Scientist: The target is an HTH dtxR-type domain-containing protein from unclassified Euryarchaeota.

Target sequence: MAQALELTENVEMYLKYIYLLSQKNDGPAKTGEISHHLRVAPSSVTEMLDRLQDDGLAKHQKYQGASLTRKGRDIAVKILRRHCTMEYFLAQALGVPEGKYHDEACEMEHVLSEDTAVRLRKFIKQPDTCPDCYDLEKLHCAHLVGKR

Starting minibinder: MTAAEYREYISILESQMAEIEEHIKFINEYIAEYLEALKNSKNFGEEEKERRREKLLRKQGRRIKKLKNVYGYLEAALKIVKVKLKEAEKREGS

Modelled complex:
């Protein structure tokens, strides 16, 4: 149970960043990019990418990087939308400032169930375009503006 | 929002908080089971058992801390929404 929860969180983080980097690159997410964003050793990235490939979630080619399968992409989109829901929740309900709500949303997105996130959306002013509007450079949804 | 909508929001927050409490309970049970298995293992020497024990407690402790942090945010939101509910009830009951 607890070990499965840890594996789920790690898998979700990789799928989310492979998705975002693939969108940015209009092509495969490079191992070095994944390593830098997740702050893990390149060998750890390679090991996880091989596991994701064995599970049918990603394709990993040496030198070329990683891309998501359809199954992996569908999961990544759900995770990223849940992430955005948490950013809007933190900003709107709690007034968490810009620059902090991304990191806190990352913690919340793996803790909250998909069912809870879906139910919360009726109380959060979140764009219908999430997560398509997510800005990897700003590390939040493009339409979300934190109060300064 | 109406009072009824605030009550629904409260219910959602409380349900998630209960789920987090159950996750922490499961992690603590996992820790206990792992430590018992490690204590009884014949595969490792005492130095390796201690290293594995320390790694387990550190790793699972970080996970519990993250769950408690999230719980705290939900709890803070719950307090805010409960105040808003009372305000909505006054508007609708007068």
């Amino acid at each position: 149970m607890a070990q499965a929860l840890e594996l789920t969180e790690n898998v979700e983080m990789y799928l989310k960043y492979i998705y975002l980097l693939s969108q940015k690159n209009d092509g495969p997410a490079k191992t070095g990019e994944i390593s830098h964003h997740l702050r893990v050793a390149p060998s750890s990235v390679t090991e996880m990418l091989d596991r994701l490939q064995d599970d049918g979630l990603a394709k990993h080619q040496k030198y070329q990087g990683a891309s998501l399968t359809r199954k992996g992409r569908d999961i990544a989109v759900k995770i990223l939308r849940r992430h955005c829901t948490m950013e809007y929740f933190l900003a709107q309900a709690l007034g968490v400032p810009e620059g902090k709500y991304h990191d806190e949303a990352c913690e919340m997105e793996h803790v909250l169930s998909e069912d809870t996130a879906v139910r919360l959306r009726k109380f959060i002013k979140q764009p219908d375009t999430c997560p398509d509007c997510y800005d990897l450079e700003k590390l939040h949804c493009a339409h979300l503006v934190g109060k300064r | 929002m109406t009072a009824a909508e605030y009550r629904e929001y409260i219910s959602i927050l409380e349900s998630q908080m209960a789920e987090i409490e159950e996750h922490i309970k499961f992690i603590n049970e996992y820790i206990a089971e792992y430590l018992e298995a490690l204590k009884n293992s014949k595969n490792f020497g005492e130095e390796e058992k201690e290293r594995r024990r320390e790694k387990l407690l550190r790793k699972q402790g970080r996970r519990i801390k993250k769950l408690k942090n999230v719980y705290g945010y939900l709890e803070a939101a719950l307090k805010i929404v409960k105040v808003k509910l009372k305000e909505a009830e006054k508007r609708e009951g007068s």

Colleague: All the structures and binding effects we discuss are computed predictions, not measurements.

Scientist: Binder H23, in helix 1, has no steady contact with the target. Does H23K help or hurt?

Colleague: Neither, by prediction. The lysine hydrogen-bonds to the backbone of target V111, and binder R63 gains packing against target A2, but these apparently add little. The starting design remains the current lead.

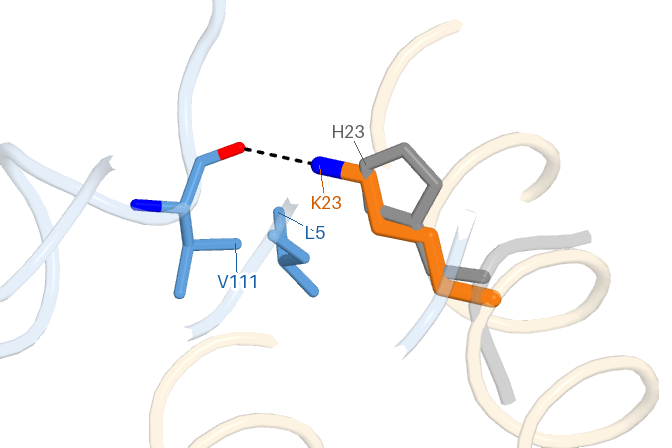
H23K near target L5 and V111, with the old side chain gray, the new one orange and target residues blue. Here and below, any dashes link polar atoms that lie close in one sampled model; the discussion ignores those that don't recur across predictions.

Scientist: Binder I27, also in helix 1, only grazes target A2. Would the I27L mutant bind less well than the current lead?

Colleague: No, it is predicted to bind about as well. Leucine makes no lasting target contact, which suggests a peripheral position. I27 stays.

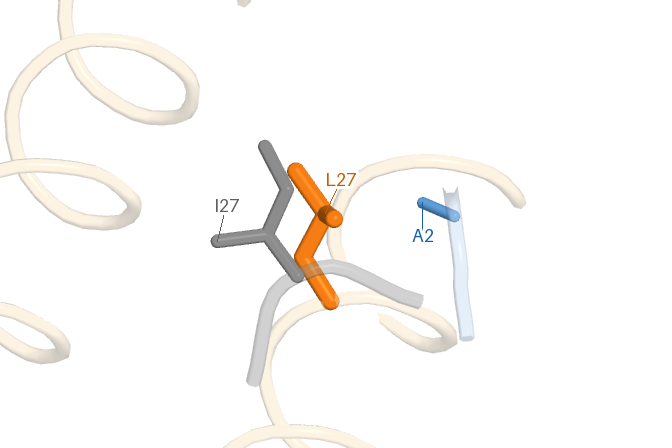
I27L beside target A2.

Scientist: In helix 2, binder V70 rests against target E107, M108 and V111. Does V70L improve binding over the current lead?

Colleague: No, modelled binding is on a par, so V70 stays. Leucine keeps target M108 and V111 and trades E107 for M86 and L112. Binder K66 gains a salt bridge to target E107, while binder I20 loses target V111. The gains and losses may cancel.

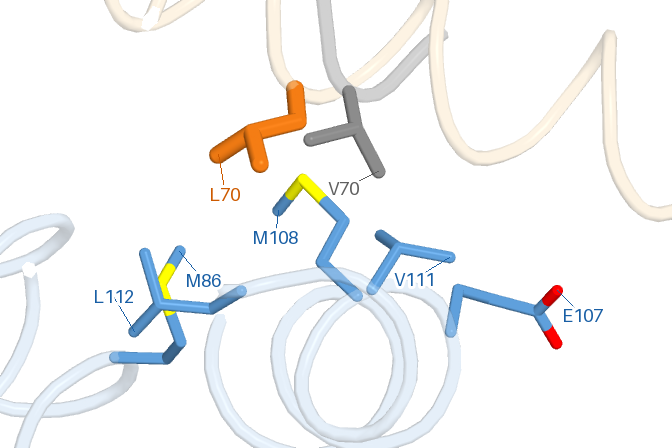
V70L among target M86, E107, M108, V111 and L112.

Scientist: Binder N69, in helix 2, hydrogen-bonds to target E104 and E107. True or false: N69L would boost affinity.

Colleague: False; predicted affinity falls sharply, and N69 stays. The mutant cannot be placed reliably on the target, so its contacts are unknown. Leucine's side chain cannot donate hydrogen bonds, which probably makes it a poor neighbor for those carboxylates.

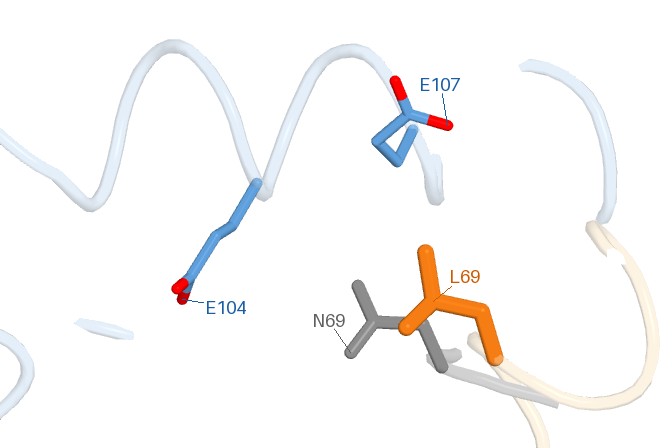
N69L with target E104 and E107.

Scientist: Binder Y9, in helix 1, packs against target F89, L120 and F123. Is Y9I a gain-of-affinity mutation?

Colleague: Yes, computed affinity improves, and this mutant becomes the current lead. Isoleucine touches only target F123, which binder E5 now reaches and binder I12 leaves. Binder Y73 gains a hydrogen bond to target E107 but loses target L90 and L94. A smaller hydrophobic side chain may let the helices settle better, though the contacts alone don't explain the gain.

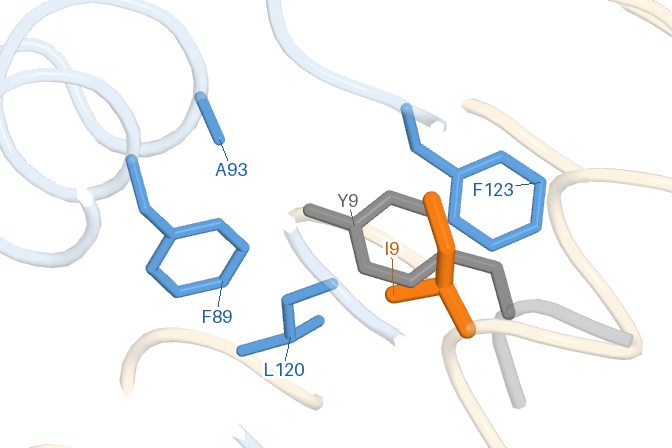
Y9I near target F89, A93, L120 and F123.

Scientist: With Y9I in place, binder H23 leans on target L5. Does H23K help or hurt here?

Colleague: It hurts predicted binding, so H23 stays. Lysine loses that contact and merely brushes target V111. The same mutation is neutral in the starting design, probably because histidine has no steady packing to give up there.

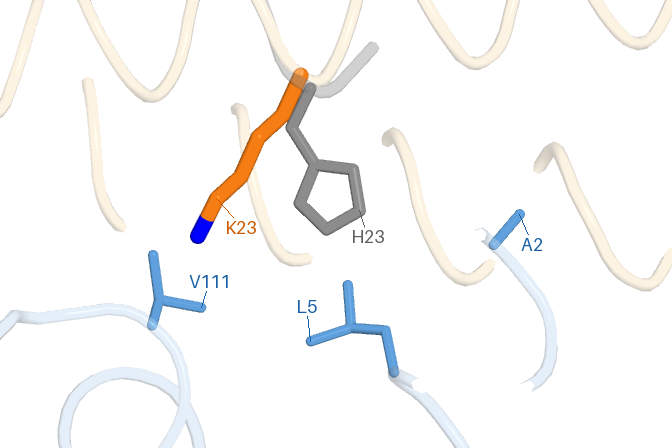
H23K near target A2, L5 and V111.

Scientist: Binder E5, early in helix 1, lies against target F123. Would E5F bind less well than the current lead?

Colleague: Yes, far less well in the predictions, so E5 stays. Phenylalanine packs against target K122 and F123, but binder M1 loses F123 and binder E8 loses its salt bridge to K122. Binder Y73's hydrogen bond to target E107 also goes. The bulky ring may disrupt more than it contributes.

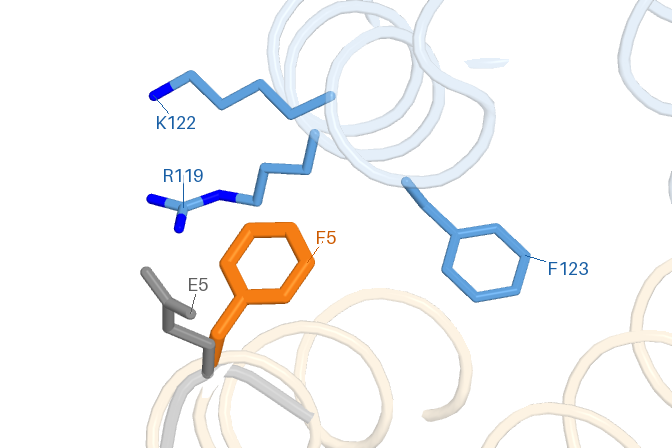
E5F near target R119, K122 and F123, with the old binder laid onto the new pose.

Scientist: Binder I20, in helix 1, contacts target V111. Compared with the current lead, does I20M have improved binding?

Colleague: No, predicted binding declines steeply, and I20 stays. Methionine still touches target V111, but contacts rearrange near the binder's N-terminus, where E8 loses its salt bridge to target K122. A flexible side chain may brace the helix less well than branched isoleucine, although the local contact doesn't explain so large a drop.

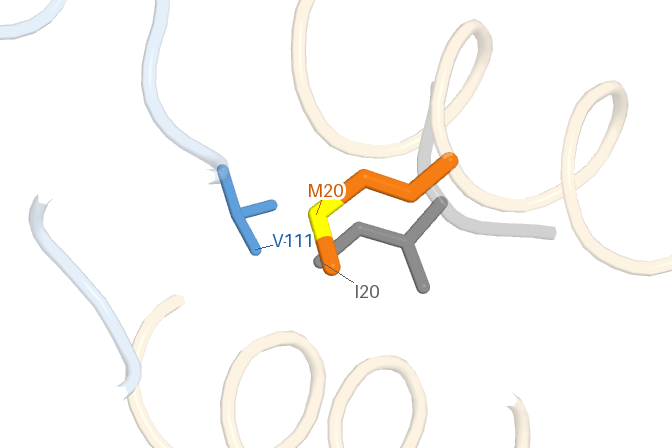
I20M beside target V111.

Scientist: Binder K66, in helix 2, forms a salt bridge with target E9. True or false: K66D would raise affinity.

Colleague: False; computed affinity stays level, and K66 is kept. Aspartate sits near the like charges of target E104 and E107. However, the binder shifts, its E8 switching salt bridges from target K122 to R119 and its S11 hydrogen-bonding to that arginine. This may offset the repulsion.

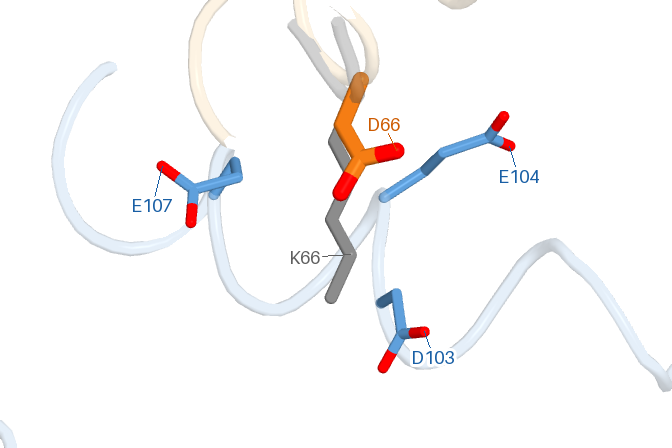
K66D near target D103, E104 and E107, with the old binder laid onto the new pose.

Scientist: Binder F26, in helix 1, sits against target M1 and A2. Is F26Y a gain-of-affinity mutation?

Colleague: No, predicted affinity is essentially unchanged, so F26 stays. Tyrosine holds no steady target contact, suggesting that this packing at the target's N-terminus is worth little.

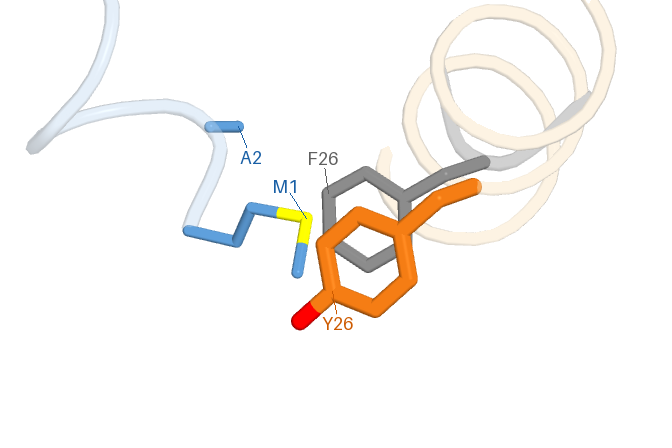
F26Y with target M1 and A2.

Scientist: Binder R63, in helix 2, touches target A2 and hydrogen-bonds to its backbone. Does R63I help or hurt?

Colleague: It hurts in the model, and R63 stays. Isoleucine rests on target E6, with which binder R62 now forms a salt bridge. That apparently cannot replace arginine's reach and hydrogen bonding.

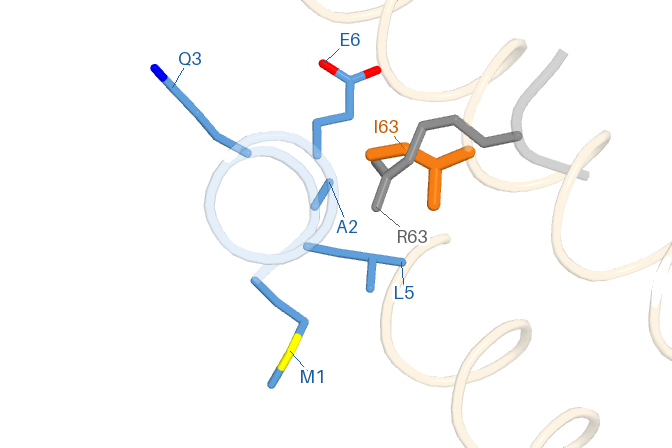
R63I near target M1, A2, Q3, L5 and E6.

Scientist: Further along helix 2, binder I80 packs against target L94. Would I80Y bind less well than the current lead?

Colleague: Yes, it is expected to bind far less well, so I80 stays. Tyrosine finds no stable partner, and binder Y73 loses its hydrogen bond to target E107. The ring may be too large for the space isoleucine occupies.

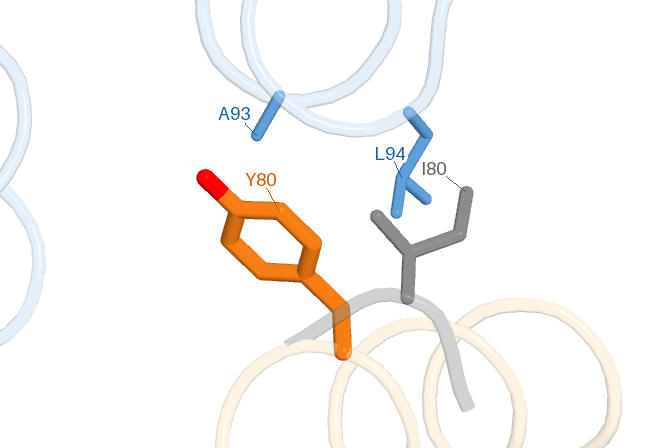
I80Y beside target A93 and L94.

Scientist: Binder Q16, midway along helix 1, contacts target L112 and T116, and hydrogen-bonds to T116 and the backbone of target S113. True or false: Q16K would boost affinity.

Colleague: False; predicted affinity drops greatly, and the mutation is set aside. No trustworthy bound arrangement emerges, so the reason is tentative: lysine may put an unpaired charge in a partly buried site.

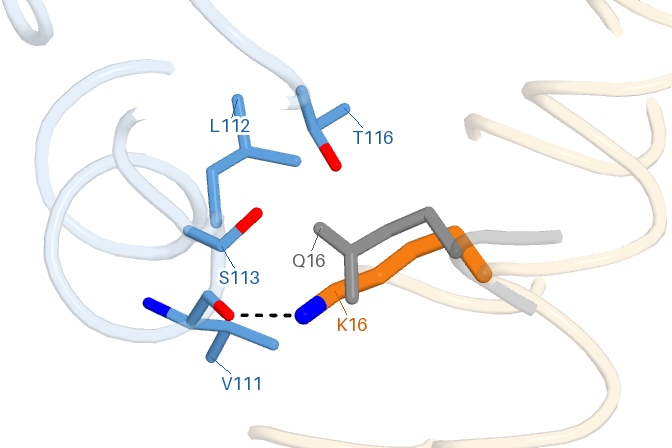
Q16K with target V111, L112, S113 and T116.

Scientist: Take that same glutamine, with its packing and hydrogen bonds. Is Q16I a gain-of-affinity mutation?

Colleague: Yes, modelled affinity improves, and Q16I joins Y9I in the current lead. Isoleucine gives up the hydrogen bonds but still packs against target L112 and T116. The binder shifts: its E8 and S11 engage target R119 and its I12 regains target F123, while its E5, E8 and I20 leave target F123, K122 and V111, respectively. Nonpolar packing may suit this site, since the R119 contacts also appear with K66D without a net gain.

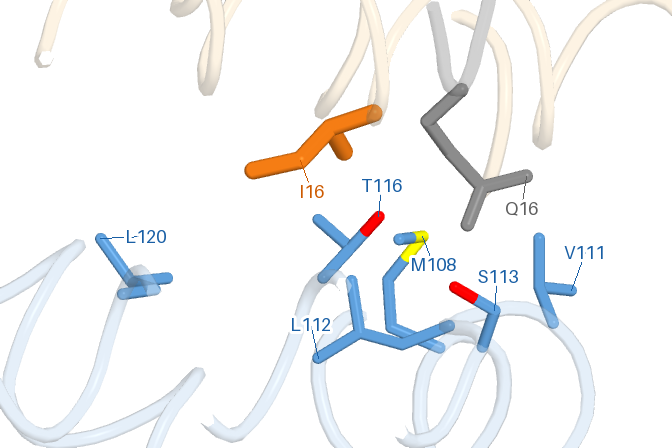
Q16I among target M108, V111, L112, S113, T116 and L120.

Scientist: Binder L74, in helix 2, now only skims target F89 and L94. Does L74N improve binding over the current lead?

Colleague: No, predicted binding is comparable, so L74 stays. Asparagine touches the same residues just as lightly. Binder Y73 gains a hydrogen bond to target E104 and binder S15 meets target T116, perhaps balancing binder I16's lost contacts with target L112 and T116.

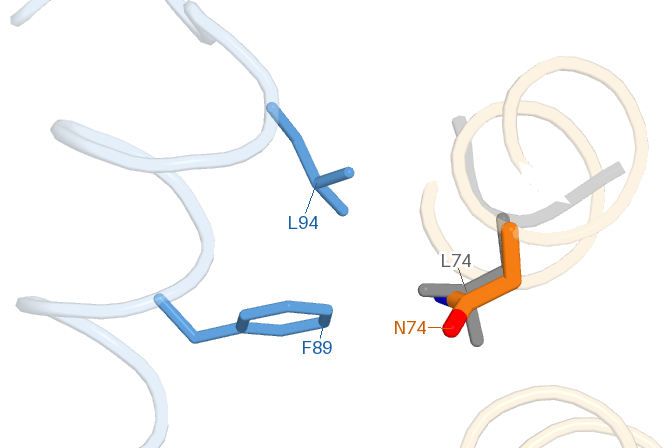
L74N near target F89 and L94.

Scientist: Which design is best overall?

Colleague: The one carrying Y9I and Q16I. It is predicted to bind far better than the start, with a confidently modelled interface.

Final sequence: MTAAEYREIISILESIMAEIEEHIKFINEYIAEYLEALKNSKNFGEEEKERRREKLLRKQGRRIKKLKNVYGYLEAALKIVKVKLKEAEKREGS

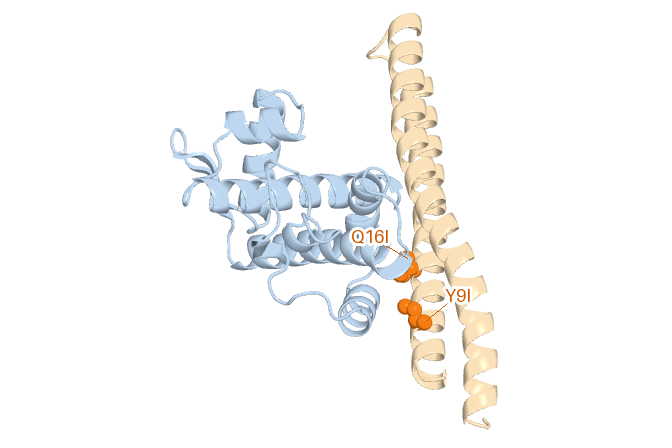
The final complex, with the target pale blue, the binder pale orange and the side chains that differ from the start as orange spheres.

Scientist: What does this target want from a binder?

Colleague: The predictions favor an aliphatic face on helix 1, with binder I9, I12, L13, I16 and I20 covering target F89, M108, L112, T116, L120 and F123. Polar residues border it: binder E8 and S11 hold target R119, binder E19 hydrogen-bonds to target S113 and T116, and binder H23 meets target L5, E9 and V111.

On helix 2, they favor hydrogen-bond donors facing the target's acidic patch. In the final complex, binder N69 bonds to target E104, and binder R63 pairs with target E6, E9 and E107. Binder positions 26, 27, 66, 70 and 74 tolerate the mutations tried, without benefit.

The predictions argue against aliphatic replacements at binder positions 63 and 69, aromatic rings at 5 and 80, methionine at 20, and lysine at 16 or, once histidine packs against the target, at 23.